The starting design was a 112-residue nanobody (VHH) directed at a pentatricopeptide repeat-containing protein from Salix. Structures and effects on binding alike came from computation, with no experiment behind them. Residues are numbered sequentially along each chain, without an antibody numbering scheme.

Target sequence: MVQKGVEMDCRSFVFTFKACEQFLGVLEGKSVHCVVWKMGFVYTLLVQNSLAHFYGMQGCLGLARQVFDEISERDIVSWTSMINGYSMHKWYDEAVKLFESMLMHSDVKPNEVTMIAVLSSCSQEGFEIGEDFSQVRKNKEYDS

Starting nanobody: EVQLVESGGGLVQAGGSLRLSCVASGITRLSSFMAWYRQPPGNERDWVATILIKSTYYADSVKGRFTVSRDNAKNTLYLQMNSLEPEDTATYYCWDYFRDIWGQGTLVTVSS

The binder sat across a largely helical surface with all three CDRs. In CDR1, Thr28 hydrogen-bonded to target Glu131, and Ser31 and Ser32 to target Asp132. CDR2 lay against target Val96, Phe99, Glu100, Met104 and Phe127, with its Lys54 forming a salt bridge to target Asp93. CDR3 packed on target Leu103, Gln135 and Val136, and its Arg99 paired with target Glu131.

## Trial 1: Ser32

The binder with p.Ser32Arg was predicted to be a far weaker hit than the starting design. This CDR1 serine had hydrogen-bonded to target Asp132 and the backbone of target Gly130. The variant could not be placed reliably on the target. Arginine complements aspartate in charge, but was probably too long for a site where a small hydroxyl fitted.

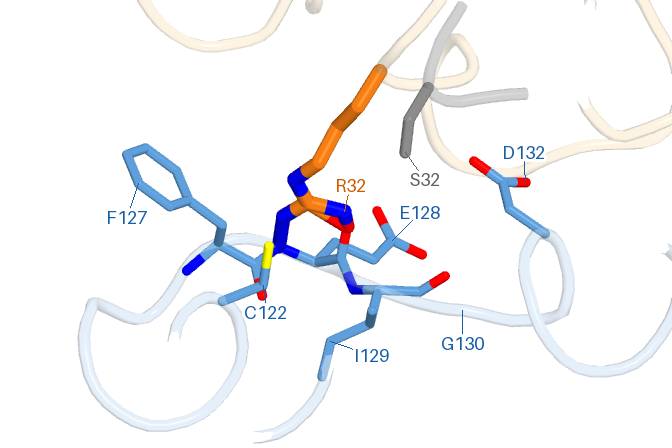
Binder p.Ser32Arg near target Ile129, Gly130 and Asp132, with the old side chain in gray, the new one in orange and target residues in blue. The close-ups each come from a single predicted structure, whose polar contacts are dashed; a bond that most other predictions lack is treated as absent in the text.

## Trial 2: Phe98

Taken alone, the p.Phe98Leu variant was expected to bind far less tightly than the starting design. In CDR3, Phe98 had packed against target Asp132, Gln135 and Val136, while its backbone hydrogen-bonded to target Asn139. No dependable pose emerged with leucine, which suggests that hydrophobicity was not enough without the broad, flat ring.

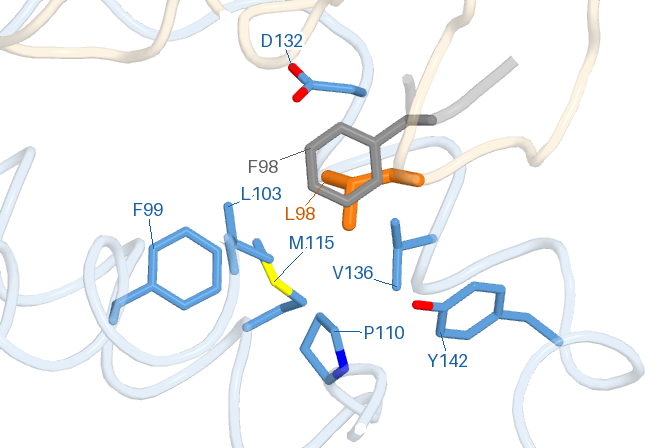
Binder p.Phe98Leu among target Leu103, Pro110, Met115, Asp132 and Val136.

## Trial 3: Ser31

Predicted binding under p.Ser31Arg was severely impaired relative to the starting design. Ser31 in CDR1 had hydrogen-bonded to target Asp132, and the arginine variant found no convincing binding mode. As at position 32, a short hydrogen-bonding group seemed to suit this acidic patch better than a long cation.

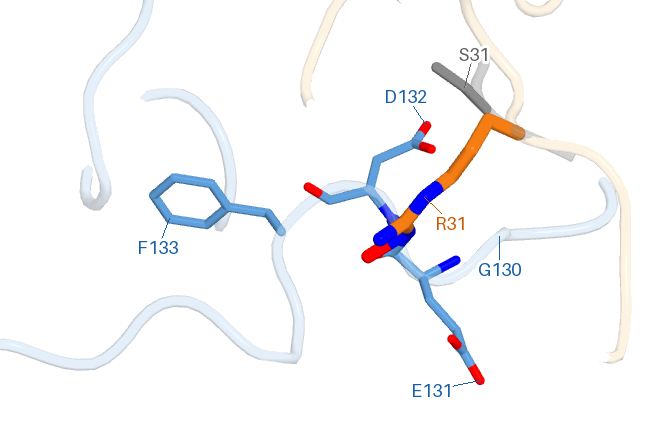
Binder p.Ser31Arg beside target Glu131, Asp132 and Phe133.

## Trial 4: Leu30

With p.Leu30Asp in place, the target was predicted to be engaged far worse than by the starting design. Leu30 in CDR1 had only grazed target Gly130, so the contacts do not explain why the variant's placement became uncertain. Aspartate may have disturbed the loop's shape or been repelled by the target's nearby acidic residues.

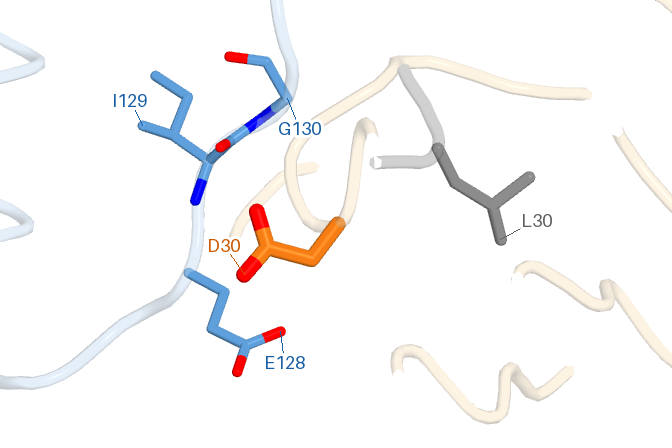
Binder p.Leu30Asp, overlaid on the earlier design's pose, near target Glu128, Ile129 and Gly130.

## Trial 5: Ile53

The binder carrying p.Ile53Tyr was a far weaker predicted hit than the starting design. Ile53 in CDR2 had nestled among target Val96, Phe99, Cys122 and Phe127, with a backbone hydrogen bond to target Glu100. The tyrosine variant had no reliable pose, perhaps because a rigid ring with a polar tip fitted this hydrophobic pocket poorly.

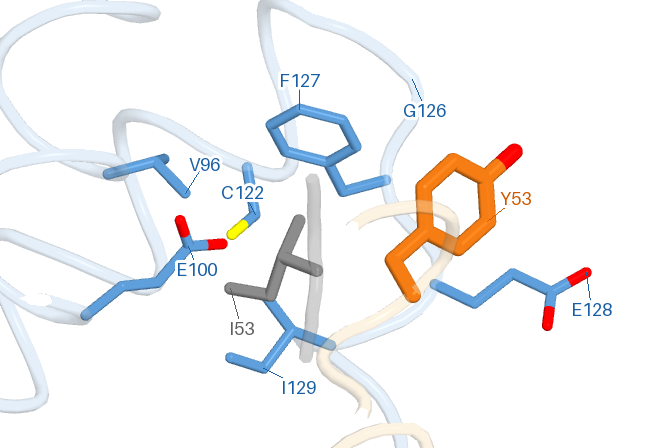
Binder p.Ile53Tyr among target Val96, Glu100, Cys122 and Phe127.

## Trial 6: Phe33

On its own, p.Phe33Tyr was expected to give tighter binding than the starting design. This CDR1 ring packed on target Leu103 both before and after. Elsewhere, binder Phe98 gained packing on target Pro110, and binder Arg99 a hydrogen bond to target Gln135. The new hydroxyl had no evident target partner, so the benefit may have come from a small shift in how CDR3 sat. This variant became the best design so far.

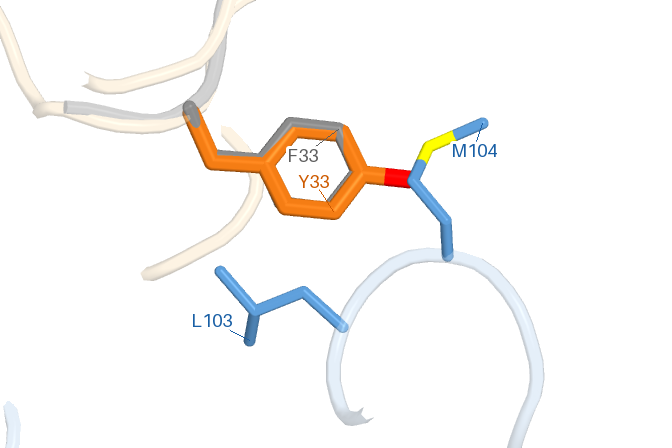
Binder p.Phe33Tyr beside target Leu103 and Met104.

## Trial 7: Leu52

Modelled binding under p.Leu52His fell far below that of the best design so far. Leu52 in CDR2 had rested on target Glu100 and Met104, whereas the histidine variant could not be positioned with confidence. A polar ring was probably a poor replacement for an aliphatic group against the methionine.

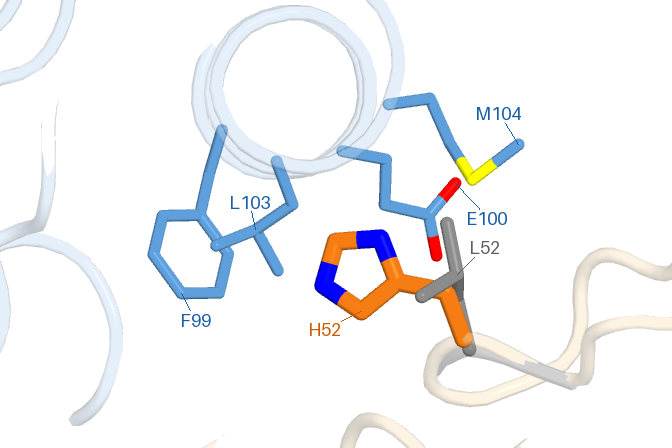
Binder p.Leu52His, overlaid on the earlier design's pose, near target Glu100, Leu103 and Met104.

## Trial 8: Arg99

With p.Arg99Met in place, predicted engagement was worse than for the best design so far. Arg99 in CDR3 had formed a salt bridge with target Glu131 and a hydrogen bond to target Gln135. Methionine packed on both residues but made neither polar interaction, which likely accounted for the decline. Binder Ile27 gained packing on target Glu131, while binder Ser32 lost its bond to target Gly130.

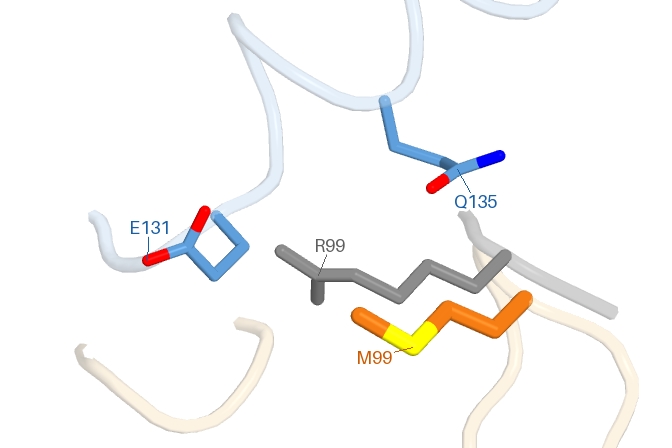
Binder p.Arg99Met beside target Glu131 and Gln135.

## Trial 9: Arg29, Ser32 and Tyr57

The binder combining p.Arg29Tyr, p.Ser32Thr and p.Tyr57Phe was predicted to be a far weaker hit than the best design so far. In CDR1, Tyr29 packed on target Ile129 and Gly130 but lacked the arginine's hydrogen bond to the Ile129 backbone. Thr32 merely packed on Ile129, giving up the serine's bonds to target Gly130 and Asp132, and binder Thr28 lost its bonds to target Glu131. In CDR2, Phe57 kept the contact with target Met104. The loss of CDR1's polar network is a plausible cause, though no single substitution can be blamed.

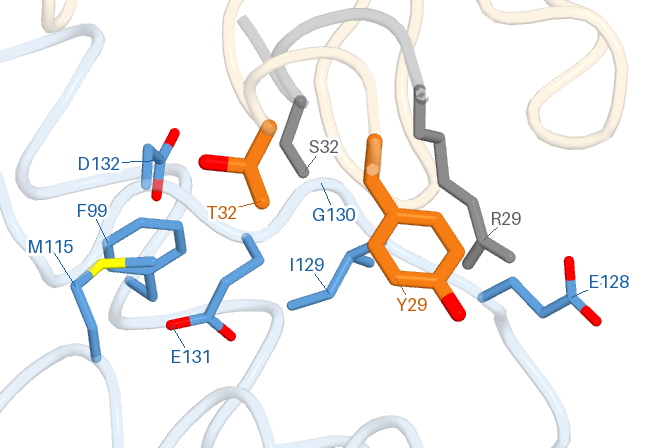
Binder p.Ser32Thr and p.Arg29Tyr near target Ile129, Gly130, Glu131 and Asp132.

## Trial 10: Leu52

By itself, p.Leu52Arg was expected to bind far less tightly than the best design so far. The leucine's packing on target Glu100 and Met104 gave way to an uncertain pose, even though arginine could in principle pair with the glutamate. Together with the histidine result, this suggested that the position needed compact nonpolar packing.

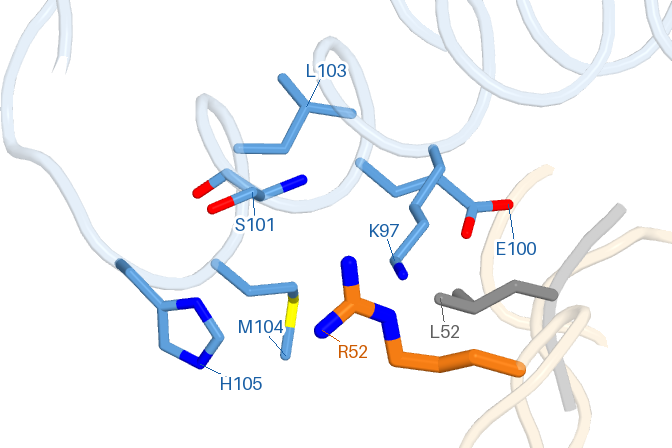
Binder p.Leu52Arg near target Lys97, Glu100, Met104 and His105.

## Trial 11: Ser32, Tyr33 and Lys54

Under p.Ser32Leu, p.Tyr33Phe and p.Lys54Ile together, predicted binding was greatly impaired relative to the best design so far. No trustworthy pose was found. Leucine could not supply Ser32's side-chain hydrogen bonding to target Asp132, and isoleucine could not replace Lys54's salt bridge to target Asp93. Phenylalanine, beside target Leu103, undid the gain of trial 6. Each may have contributed, but their shares cannot be separated.

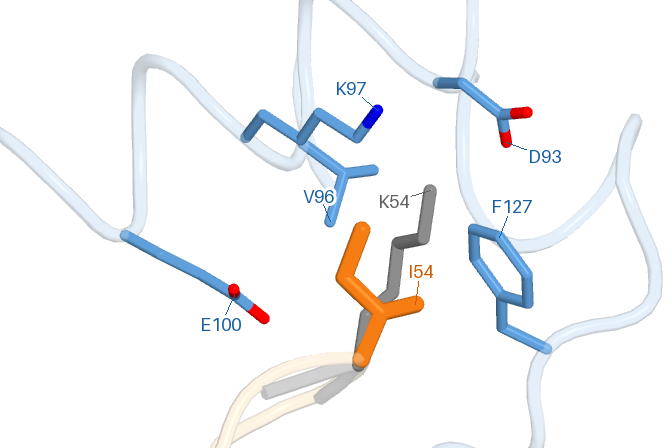
Binder p.Lys54Ile near target Asp93, Val96, Glu100 and Phe127.

## Trial 12: Lys54, Thr56 and Tyr57

With p.Lys54Arg, p.Thr56Trp and p.Tyr57Asp in CDR2, the target was predicted to be engaged better than by the best design so far. Arg54 kept the lysine's salt bridge to target Asp93 and its packing on target Val96 and Phe127. It added a hydrogen bond to the Asp93 backbone and a salt bridge to target Glu125. Trp56 brushed target Met104, where threonine had made no steady contact, and Asp57 packed on Met104 as tyrosine had.

Arginine's broad guanidinium group suits bridging acidic residues, but no variant isolated its contribution. All three substitutions were carried forward with Tyr33.

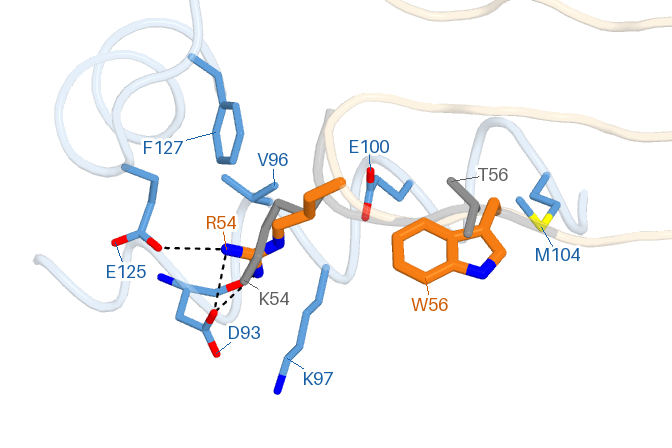
Binder p.Lys54Arg and p.Thr56Trp with target Asp93, Met104, Glu125 and Phe127.

## Trial 13: Arg99

The binder with p.Arg99Asn was a far weaker computed hit than the best design so far. Asparagine still packed on target Gln135, but lost the hydrogen bond to it and the salt bridge to target Glu131. Farther away, binder Arg54 lost its pairing with target Glu125. The methionine and asparagine results together suggested that position 99 benefited from both charge and reach.

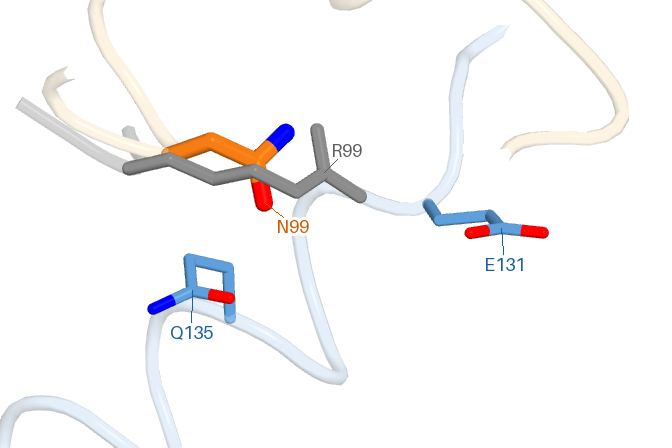
Binder p.Arg99Asn beside target Glu131 and Gln135.

## Trial 14: Ile53

Taken alone, the p.Ile53Met variant was expected to bind more tightly than the best design so far. By this stage, Ile53 packed on target Phe99, Phe127 and Ile129. Methionine left Ile129 but reached target Cys122 and Glu100, keeping both phenylalanine contacts and the backbone bond to Glu100. Its flexible, unbranched chain probably followed the pocket in a way that tyrosine could not. Meanwhile, binder Arg99 switched its salt bridge from target Glu131 to Asp132. The substitution was kept.

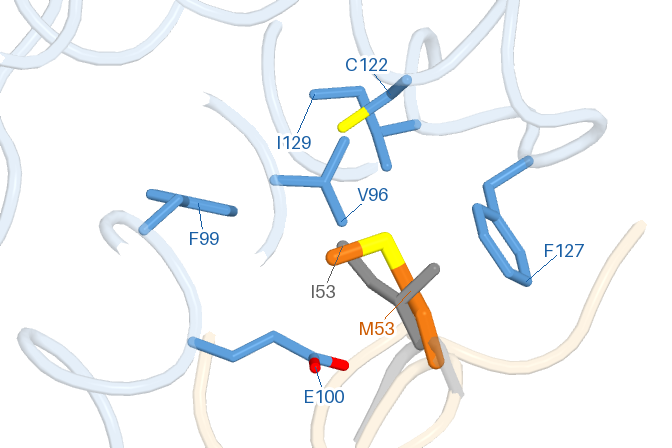
Binder p.Ile53Met among target Phe99, Glu100, Cys122 and Phe127.

## Trial 15: Tyr97

Predicted binding under p.Tyr97Met was much poorer than for the best design so far. Tyr97 in CDR3 had packed on target Leu103 and Pro110, while methionine made only glancing contact with Leu103. Binder Tyr33 gained contacts with target Phe99 and Glu100, but binder Thr28 and Ser31 lost their hydrogen bonds. The aromatic ring may have helped seat the whole binder.

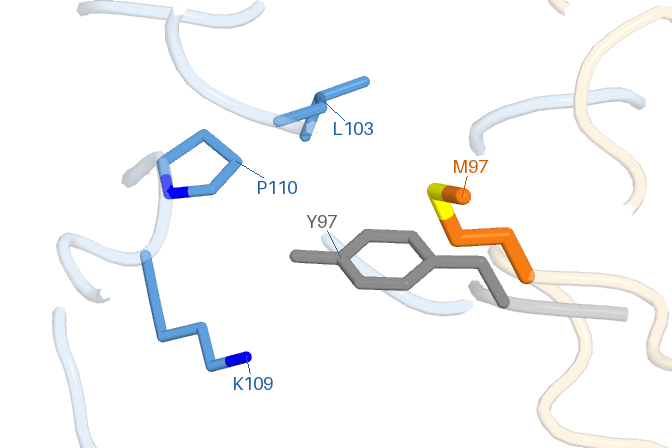
Binder p.Tyr97Met near target Leu103, Lys109 and Pro110.

## The resulting design

The best design overall came from trial 14 and carried p.Phe33Tyr, p.Ile53Met, p.Lys54Arg, p.Thr56Trp and p.Tyr57Asp. It was predicted to bind far better than the starting design, with a confidently modelled interface.

Final nanobody: EVQLVESGGGLVQAGGSLRLSCVASGITRLSSYMAWYRQPPGNERDWVATILMRSWDYADSVKGRFTVSRDNAKNTLYLQMNSLEPEDTATYYCWDYFRDIWGQGTLVTVSS

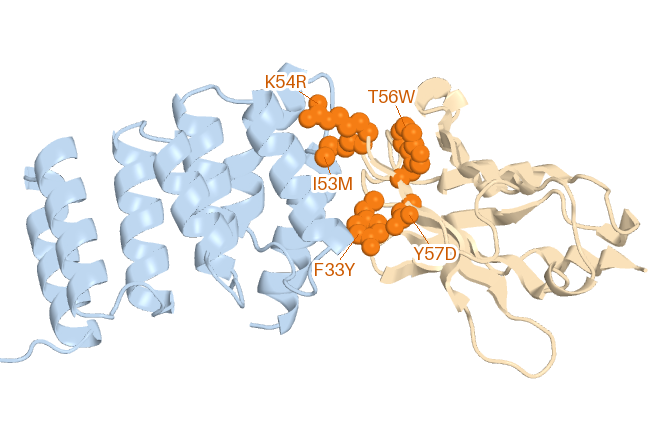
The whole final complex, with the target in pale blue, the binder in pale orange and side chains that differ from the start as orange spheres.

## What the target wants

The predictions favored a hydrophobic center flanked by polar contacts with acidic residues. At the center, they preferred binder Met53 in the pocket of target Phe99, Cys122 and Phe127, and Leu52 against target Met104. Aromatic rings suited the surface around target Leu103 and Pro110: binder Tyr33, Tyr97 and Phe98. Binder residues 53 to 55 also anchored target Glu100 through backbone hydrogen bonds.

On one flank, target Glu131 and Asp132 were best met by small hydroxyl side chains at binder positions 28, 31 and 32, with arginine at 99. On the other, binder Arg54 bridged target Asp93 and Glu125, although it was tested only alongside Trp56 and Asp57.

The predictions disfavored arginine at binder positions 31 and 32, aspartate at 30, polar or charged replacements at 52, tyrosine at 53, loss of the rings at 97 or 98, and neutral replacements at 99. Positive charge appeared useful at the long side chains of 54 and 99, but a nearby acidic residue was not reason enough to add it elsewhere.